# Minibinder mutants against an MmcQ/YjbR family protein

The target is a putative DNA-binding protein of the MmcQ/YjbR family, from Actinomycetes.

Target sequence: MDTLELQGIANDLAVNLPGADVEHRLDPNWDLYKVRGKVFMLMTDLPGRPVMILKADPDKAVALREQYADITPGYHMNKKHWITVEGGDTVDEKLVKQLVTDSYQLVAGERPAGF

Starting binder sequence: MSEQERREEALIERLAREKLRELIRKARRRGKRRALRELERNPEAWYRRIARQIRNMAQVLKEAMKDEDEYDPLEIVRNAADFFFELLAGLLMN

Every structure and binding outcome here is predicted from a modeled interface, and none is measured.

## 1. Glu68→Arg

Problem: Binder Glu68, in a loop, hydrogen-bonds to target Asn78 and Trp82 and rests against the latter. Is Glu68→Arg predicted to enhance binding over the reference, which is the starting design?

Solution: No, predicted binding falls, and the edit is dropped. Arginine forms a salt bridge with target Glu110 but loses both hydrogen bonds and approaches target Lys55. The lost bonds and like charges probably outweigh the new bridge.

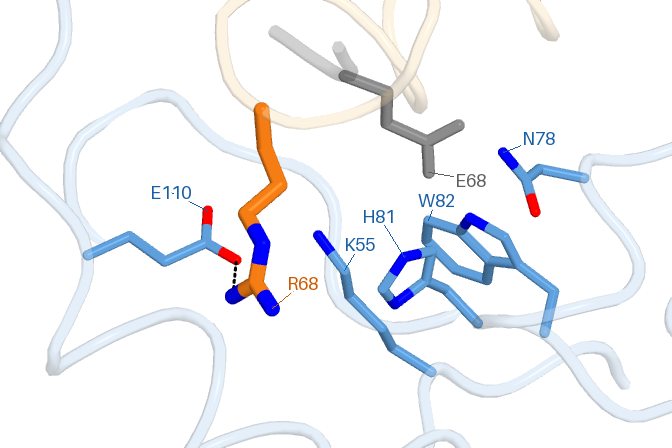
Glu68→Arg, with the old side chain gray, the new one orange, and target Lys55, Asn78, Trp82 and Glu110 blue. Each close-up shows one of several predicted models, with close polar atoms joined by dashes; the description keeps to bonds found in a majority of the models.

## 2. Glu68→Asp and Asn79→Leu

Problem: Binder Glu68 hydrogen-bonds to target Asn78 and Trp82, while binder Asn79, on helix 4, touches target His76. Would a mutant with Glu68→Asp and Asn79→Leu bind more weakly than the reference, or more strongly?

Solution: Probably neither; the predictions are roughly equal, so the reference stays. Aspartate keeps the Trp82 bond and trades Asn78 for target His81 and a salt bridge to target Lys55, plausibly an even exchange. Leucine still touches His76.

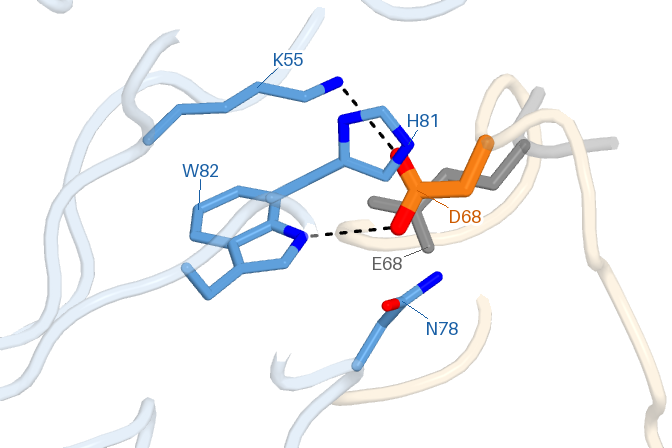
Glu68→Asp beside target Lys55, Asn78, His81 and Trp82.

## 3. Ala64→Trp

Problem: Binder Ala64, on helix 3, nestles against target Val39 and Trp82. Is Ala64→Trp expected to improve, impair or maintain binding?

Solution: It is expected to impair binding severely and is discarded. The mutant cannot be placed reliably on the target, so its contacts are unknown. An indole ring likely overfills the space that held a methyl group.

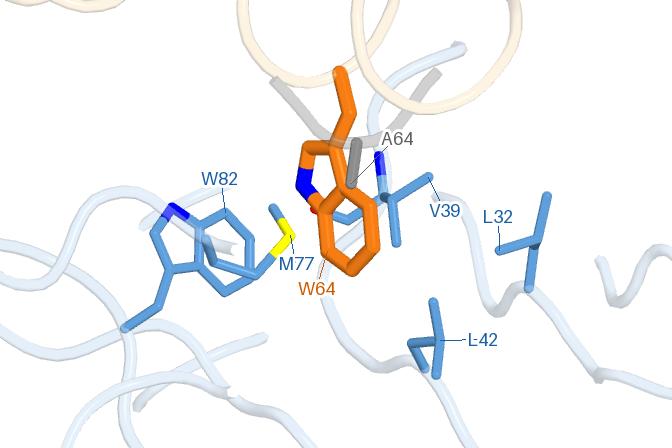
Ala64→Trp among target Val39, Leu42, Met77 and Trp82.

## 4. Glu63→Leu and Glu86→Gly

Problem: Binder Glu63, on helix 3, forms salt bridges with target Arg25 and Lys34, touches target Leu32 and lies near target Glu23. Binder Glu86, on helix 4, hydrogen-bonds to target Tyr75. Do Glu63→Leu and Glu86→Gly make a poorer binder than the reference?

Solution: Yes, a poorer one is predicted, and neither edit is kept. Leucine touches target Val39, glycine makes no lasting contact, and binder Phe83 leaves target Trp30. Lost polar contacts or a helix loosened by glycine could be responsible, but the pair does not separate them.

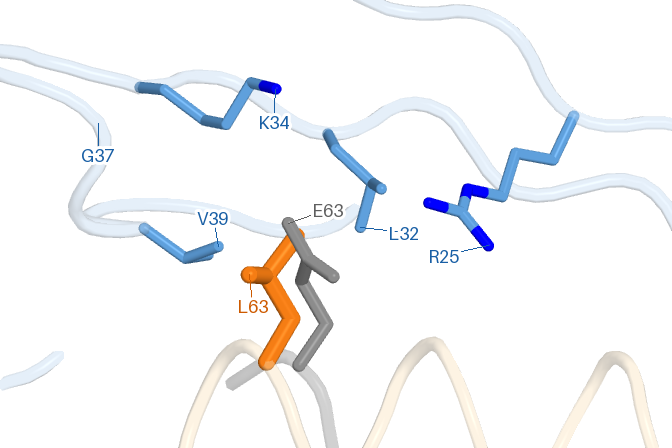
Glu63→Leu near target Arg25, Leu32, Lys34 and Val39.

## 5. Ala64→Ile and Phe83→Asn

Problem: Binder Ala64 touches target Val39 and Trp82, and binder Phe83, on helix 4, lies against target Trp30, Tyr75 and His76. Does a mutant with Ala64→Ile and Phe83→Asn outperform the reference?

Solution: No, it is predicted to underperform and is set aside. Isoleucine adds contacts with target Leu42 and Met77, while asparagine hydrogen-bonds to His76 but loses Trp30. Binder Val60, Asn79 and Glu86 also lose contacts. Crowding by isoleucine, the missing aromatic ring or both may unsettle the fit.

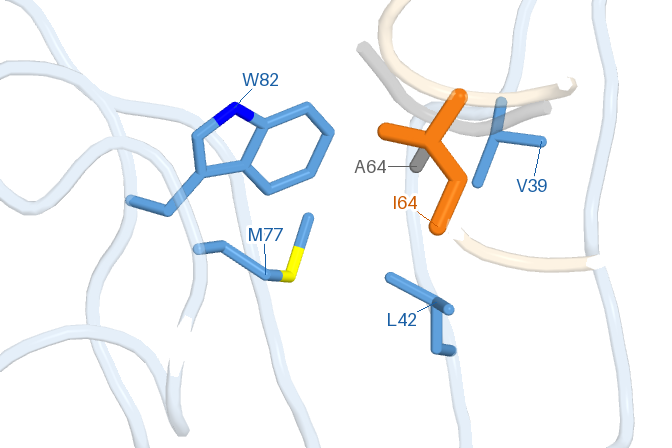
Ala64→Ile with target Val39, Leu42, Met77 and Trp82.

## 6. Val60→Trp

Problem: Binder Val60, on helix 3, fits against target Arg25, Trp30 and Leu32. Is the effect of Val60→Trp on predicted affinity positive, negative or null?

Solution: The predicted effect is strongly negative, so valine stays. No trustworthy bound arrangement emerges. The site probably has room for a compact hydrophobic group but not for tryptophan.

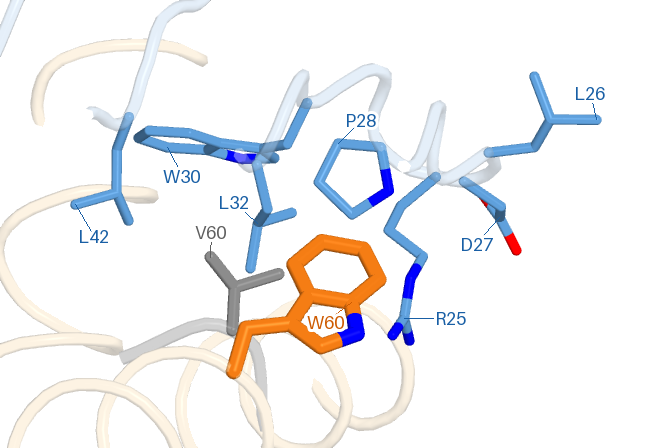
Val60→Trp amid target Arg25, Trp30 and Leu32.

## 7. Glu86→Tyr

Problem: Binder Glu86 hydrogen-bonds to target Tyr75. Does Glu86→Tyr enhance binding?

Solution: No, modeled binding is essentially unaltered, and the reference stands. The new ring leans on Tyr75, and binder Lys66 gains a hydrogen bond to the backbone of target Gly37. Such contacts may offset the lost bond, and glutamate seems dispensable here.

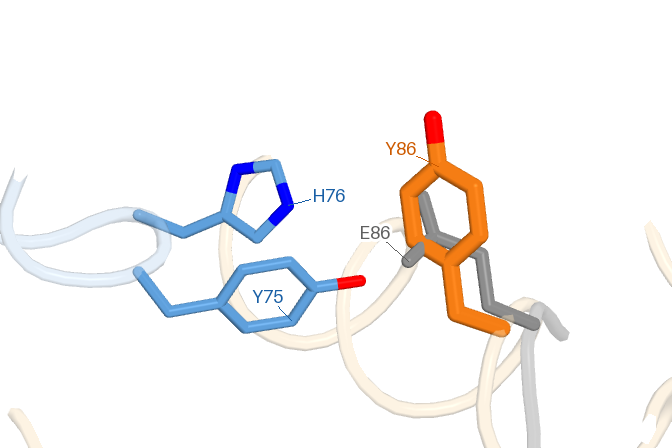
Glu86→Tyr next to target Tyr75 and His76.

## 8. Met65→Gln and Glu70→Asp

Problem: Binder Met65, on helix 3, rests on target Met77 and Asn78, and binder Glu70, in the loop, only grazes Asn78. Would Met65→Gln with Glu70→Asp make binding weaker or stronger?

Solution: Stronger, the prediction says, and this mutant becomes the reference. Glutamine touches target Met77 and Trp82 and hydrogen-bonds to the Asn78 backbone, while aspartate also hydrogen-bonds to Asn78. Satisfying this polar loop residue likely helps, though neither edit can be credited alone.

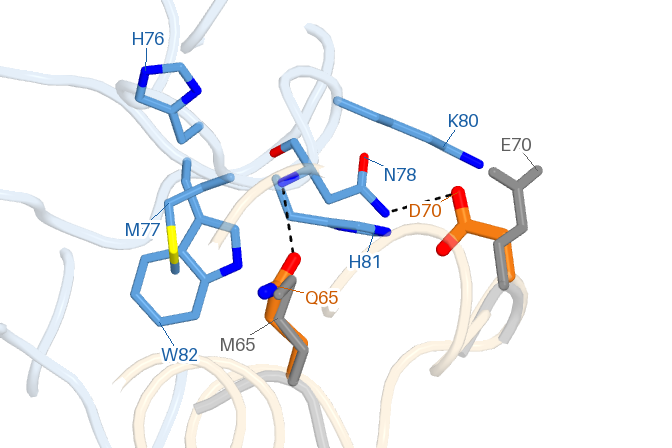
Met65→Gln and Glu70→Asp around target Met77, Asn78 and Trp82.

## 9. Met57→Thr

Problem: Binder Met57, on helix 3, merely brushes target Pro28, Trp30 and Leu46. Should Met57→Thr improve, impair or maintain binding?

Solution: It improves computed binding and joins the reference. Threonine sits against Trp30 and hydrogen-bonds to it, and binder Gln53 now reaches Pro28. A short side chain with a hydroxyl apparently suits the indole better than a long, flexible one.

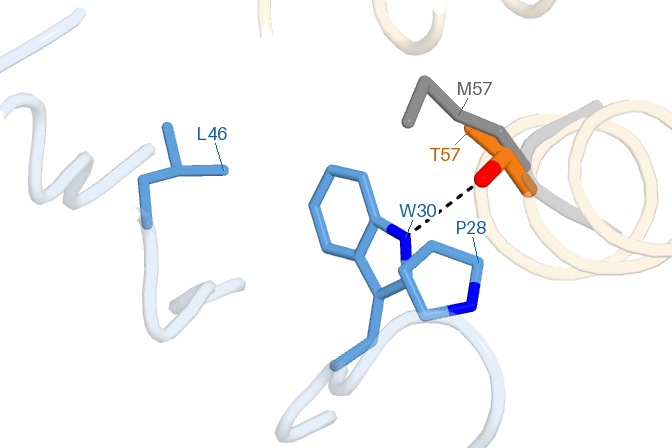
Met57→Thr beside target Pro28, Trp30 and Leu46.

## 10. Glu68→Pro

Problem: Binder Glu68 now touches target His81 while hydrogen-bonding to target Asn78 and Trp82. Is the Glu68→Pro mutant a poorer binder than the reference?

Solution: Yes, it is predicted to be poorer, so glutamate remains. Proline makes no stable contact with the target. Its side chain cannot replace the hydrogen bonds, which likely explains the loss, and it may also distort the loop.

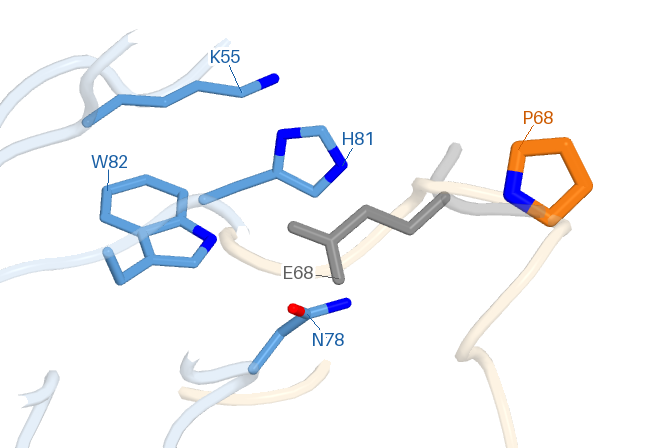
Glu68→Pro with target Asn78, His81 and Trp82.

## 11. Glu68→Asp

Problem: Glu68→Asp shortens the binder side chain that meets target Asn78, His81 and Trp82. Is it fair to say that this single edit outperforms the reference?

Solution: No, predicted performance is on par, and the reference is unchanged. Aspartate loses Asn78 but keeps His81 and the Trp82 bond, and pairs with target Lys55. Binder Asp69 gains a salt bridge to target Lys80. Either acid seems to suit this lysine-flanked site.

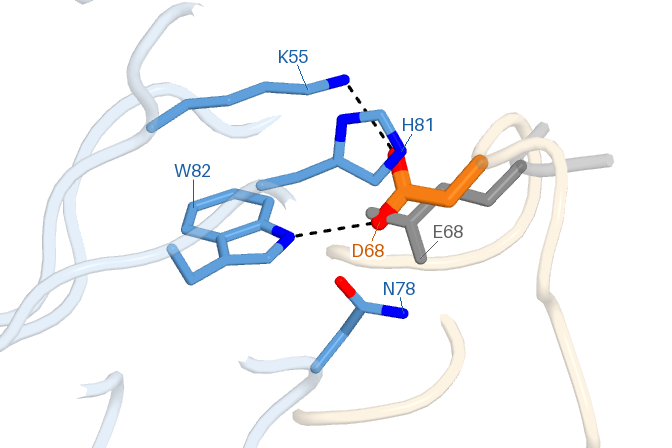
Glu68→Asp near target Lys55, Asn78, His81 and Trp82.

## 12. Asn79→Gln and Phe83→Trp

Problem: Binder Asn79 hydrogen-bonds to the backbone of target His76, and binder Phe83 contacts target Trp30, Thr44, Leu46, Tyr75 and His76. Is the effect of Asn79→Gln plus Phe83→Trp on affinity positive, negative or null?

Solution: The computed effect is about null, and neither edit is adopted. Glutamine loses the backbone bond but touches target His76 and Met77. Tryptophan keeps phenylalanine's partners and adds target Ile53. The patch appears to accept a larger ring, although the two edits could be canceling out.

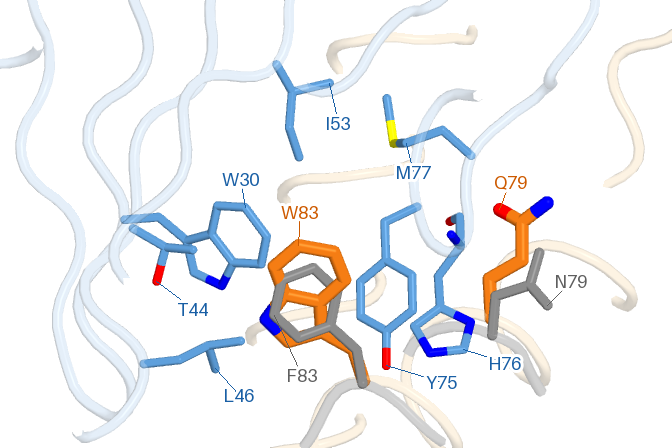
Phe83→Trp and Asn79→Gln with target Trp30, Ile53, Tyr75, His76 and Met77.

## 13. Leu91→Glu and Met93→Phe

Problem: On binder helix 4, Leu91 touches target Pro47, while Met93 has no regular target partner. Do Leu91→Glu and Met93→Phe enhance binding?

Solution: No, predicted binding stays about level, and both are left out. Glutamate only skims Pro47, and phenylalanine finds no partner either. This end of the helix probably contributes little.

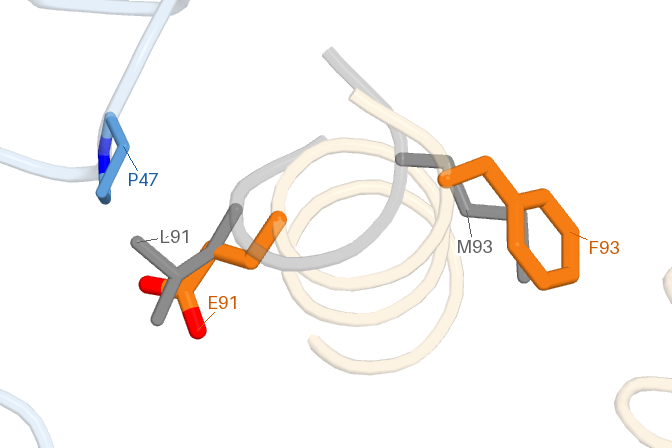
Leu91→Glu and Met93→Phe, shown with target Pro47.

## 14. Phe84→Ile

Problem: Binder Phe84, on helix 4, makes no persistent contact with the target. Would the Phe84→Ile mutant bind more weakly than the reference, or more strongly?

Solution: Much more strongly, by prediction, and it becomes the reference. Both isoleucine and binder Leu87 now press against target Pro28. The smaller, branched side chain may let the helix settle against the proline ring, though these contacts alone hardly explain so large a gain.

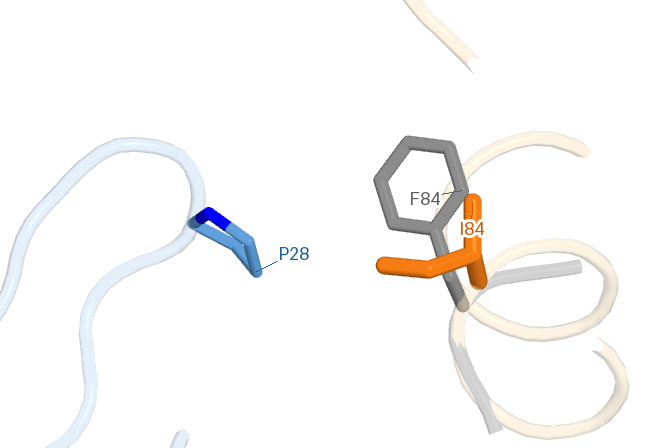
Phe84→Ile, shown with target Pro28.

## 15. Glu63→Ile

Problem: Binder Glu63 pairs with target Arg25 and Lys34 but sits near the like charge of target Glu23. Is Glu63→Ile likely to improve, impair or maintain binding?

Solution: It is predicted to maintain binding and is not carried forward. Isoleucine gives up the salt bridges and touches target Leu32. Nonpolar contact and relief from Glu23 may compensate. This hints that the lost bridges alone do not explain mutant 4.

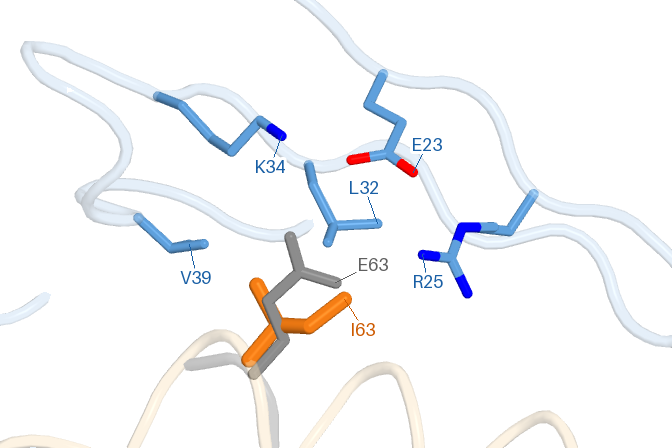
Glu63→Ile among target Glu23, Arg25, Leu32 and Lys34.

## 16. Thr57→Trp

Problem: Binder Thr57 touches and hydrogen-bonds to target Trp30. Is the Thr57→Trp mutant a poorer binder than the reference?

Solution: Yes, it is modeled as far poorer, so threonine stays. Tryptophan contacts target Trp30 and Leu42, but the hydrogen bond disappears and binder Val60 and Leu61 lose their hold on Trp30. Its bulk probably displaces these neighbors.

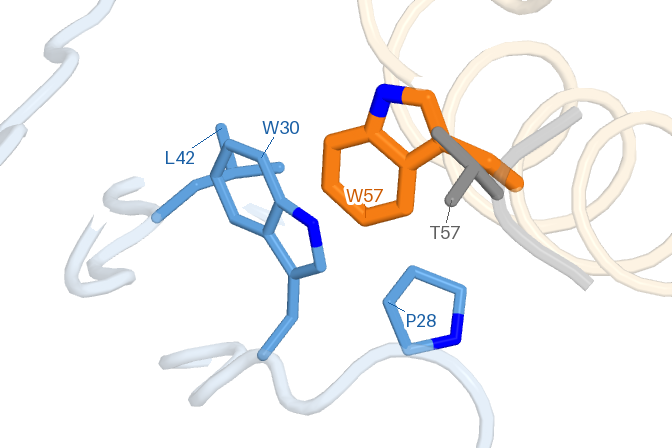
Thr57→Trp beside target Pro28, Trp30 and Leu42.

## What the target wants

The best design carries Met57→Thr, Met65→Gln, Glu70→Asp and Phe84→Ile, and is predicted to bind far better than the start.

Final sequence: MSEQERREEALIERLAREKLRELIRKARRRGKRRALRELERNPEAWYRRIARQIRNTAQVLKEAQKDEDDYDPLEIVRNAADFIFELLAGLLMN

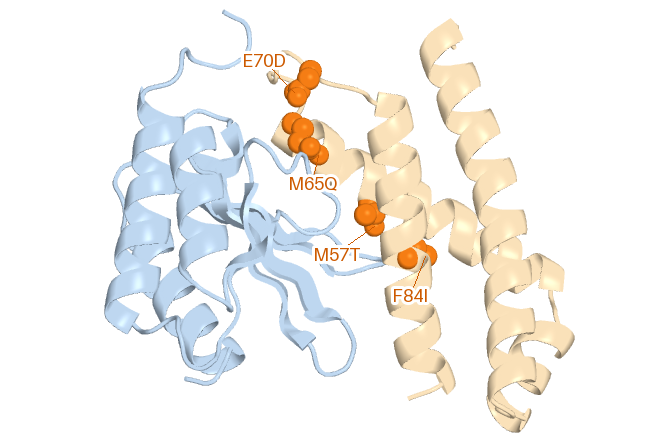
The final complex, with the target pale blue, the binder pale orange and side chains that differ from the start as orange spheres.

On binder helix 3, the predictions favor compact side chains: Thr57 hydrogen-bonding to target Trp30, Val60 against target Trp30 and Leu32, and Ala64 against target Val39 and Trp82. Around target Asn78 and Trp82 they favor hydrogen-bonding partners, namely binder Gln65 and Asp70 together and either acid at position 68. On binder helix 4, they favor isoleucine at 84 against target Pro28 and, less certainly, an aromatic ring at 83.

Binder positions 63, 79, 86, 91 and 93 each accept some substitutions with little predicted change. The predictions weigh most heavily against tryptophan at 57, 60 or 64. They also disfavor arginine or proline at 68, Glu63→Leu paired with Glu86→Gly, and Ala64→Ile paired with Phe83→Asn.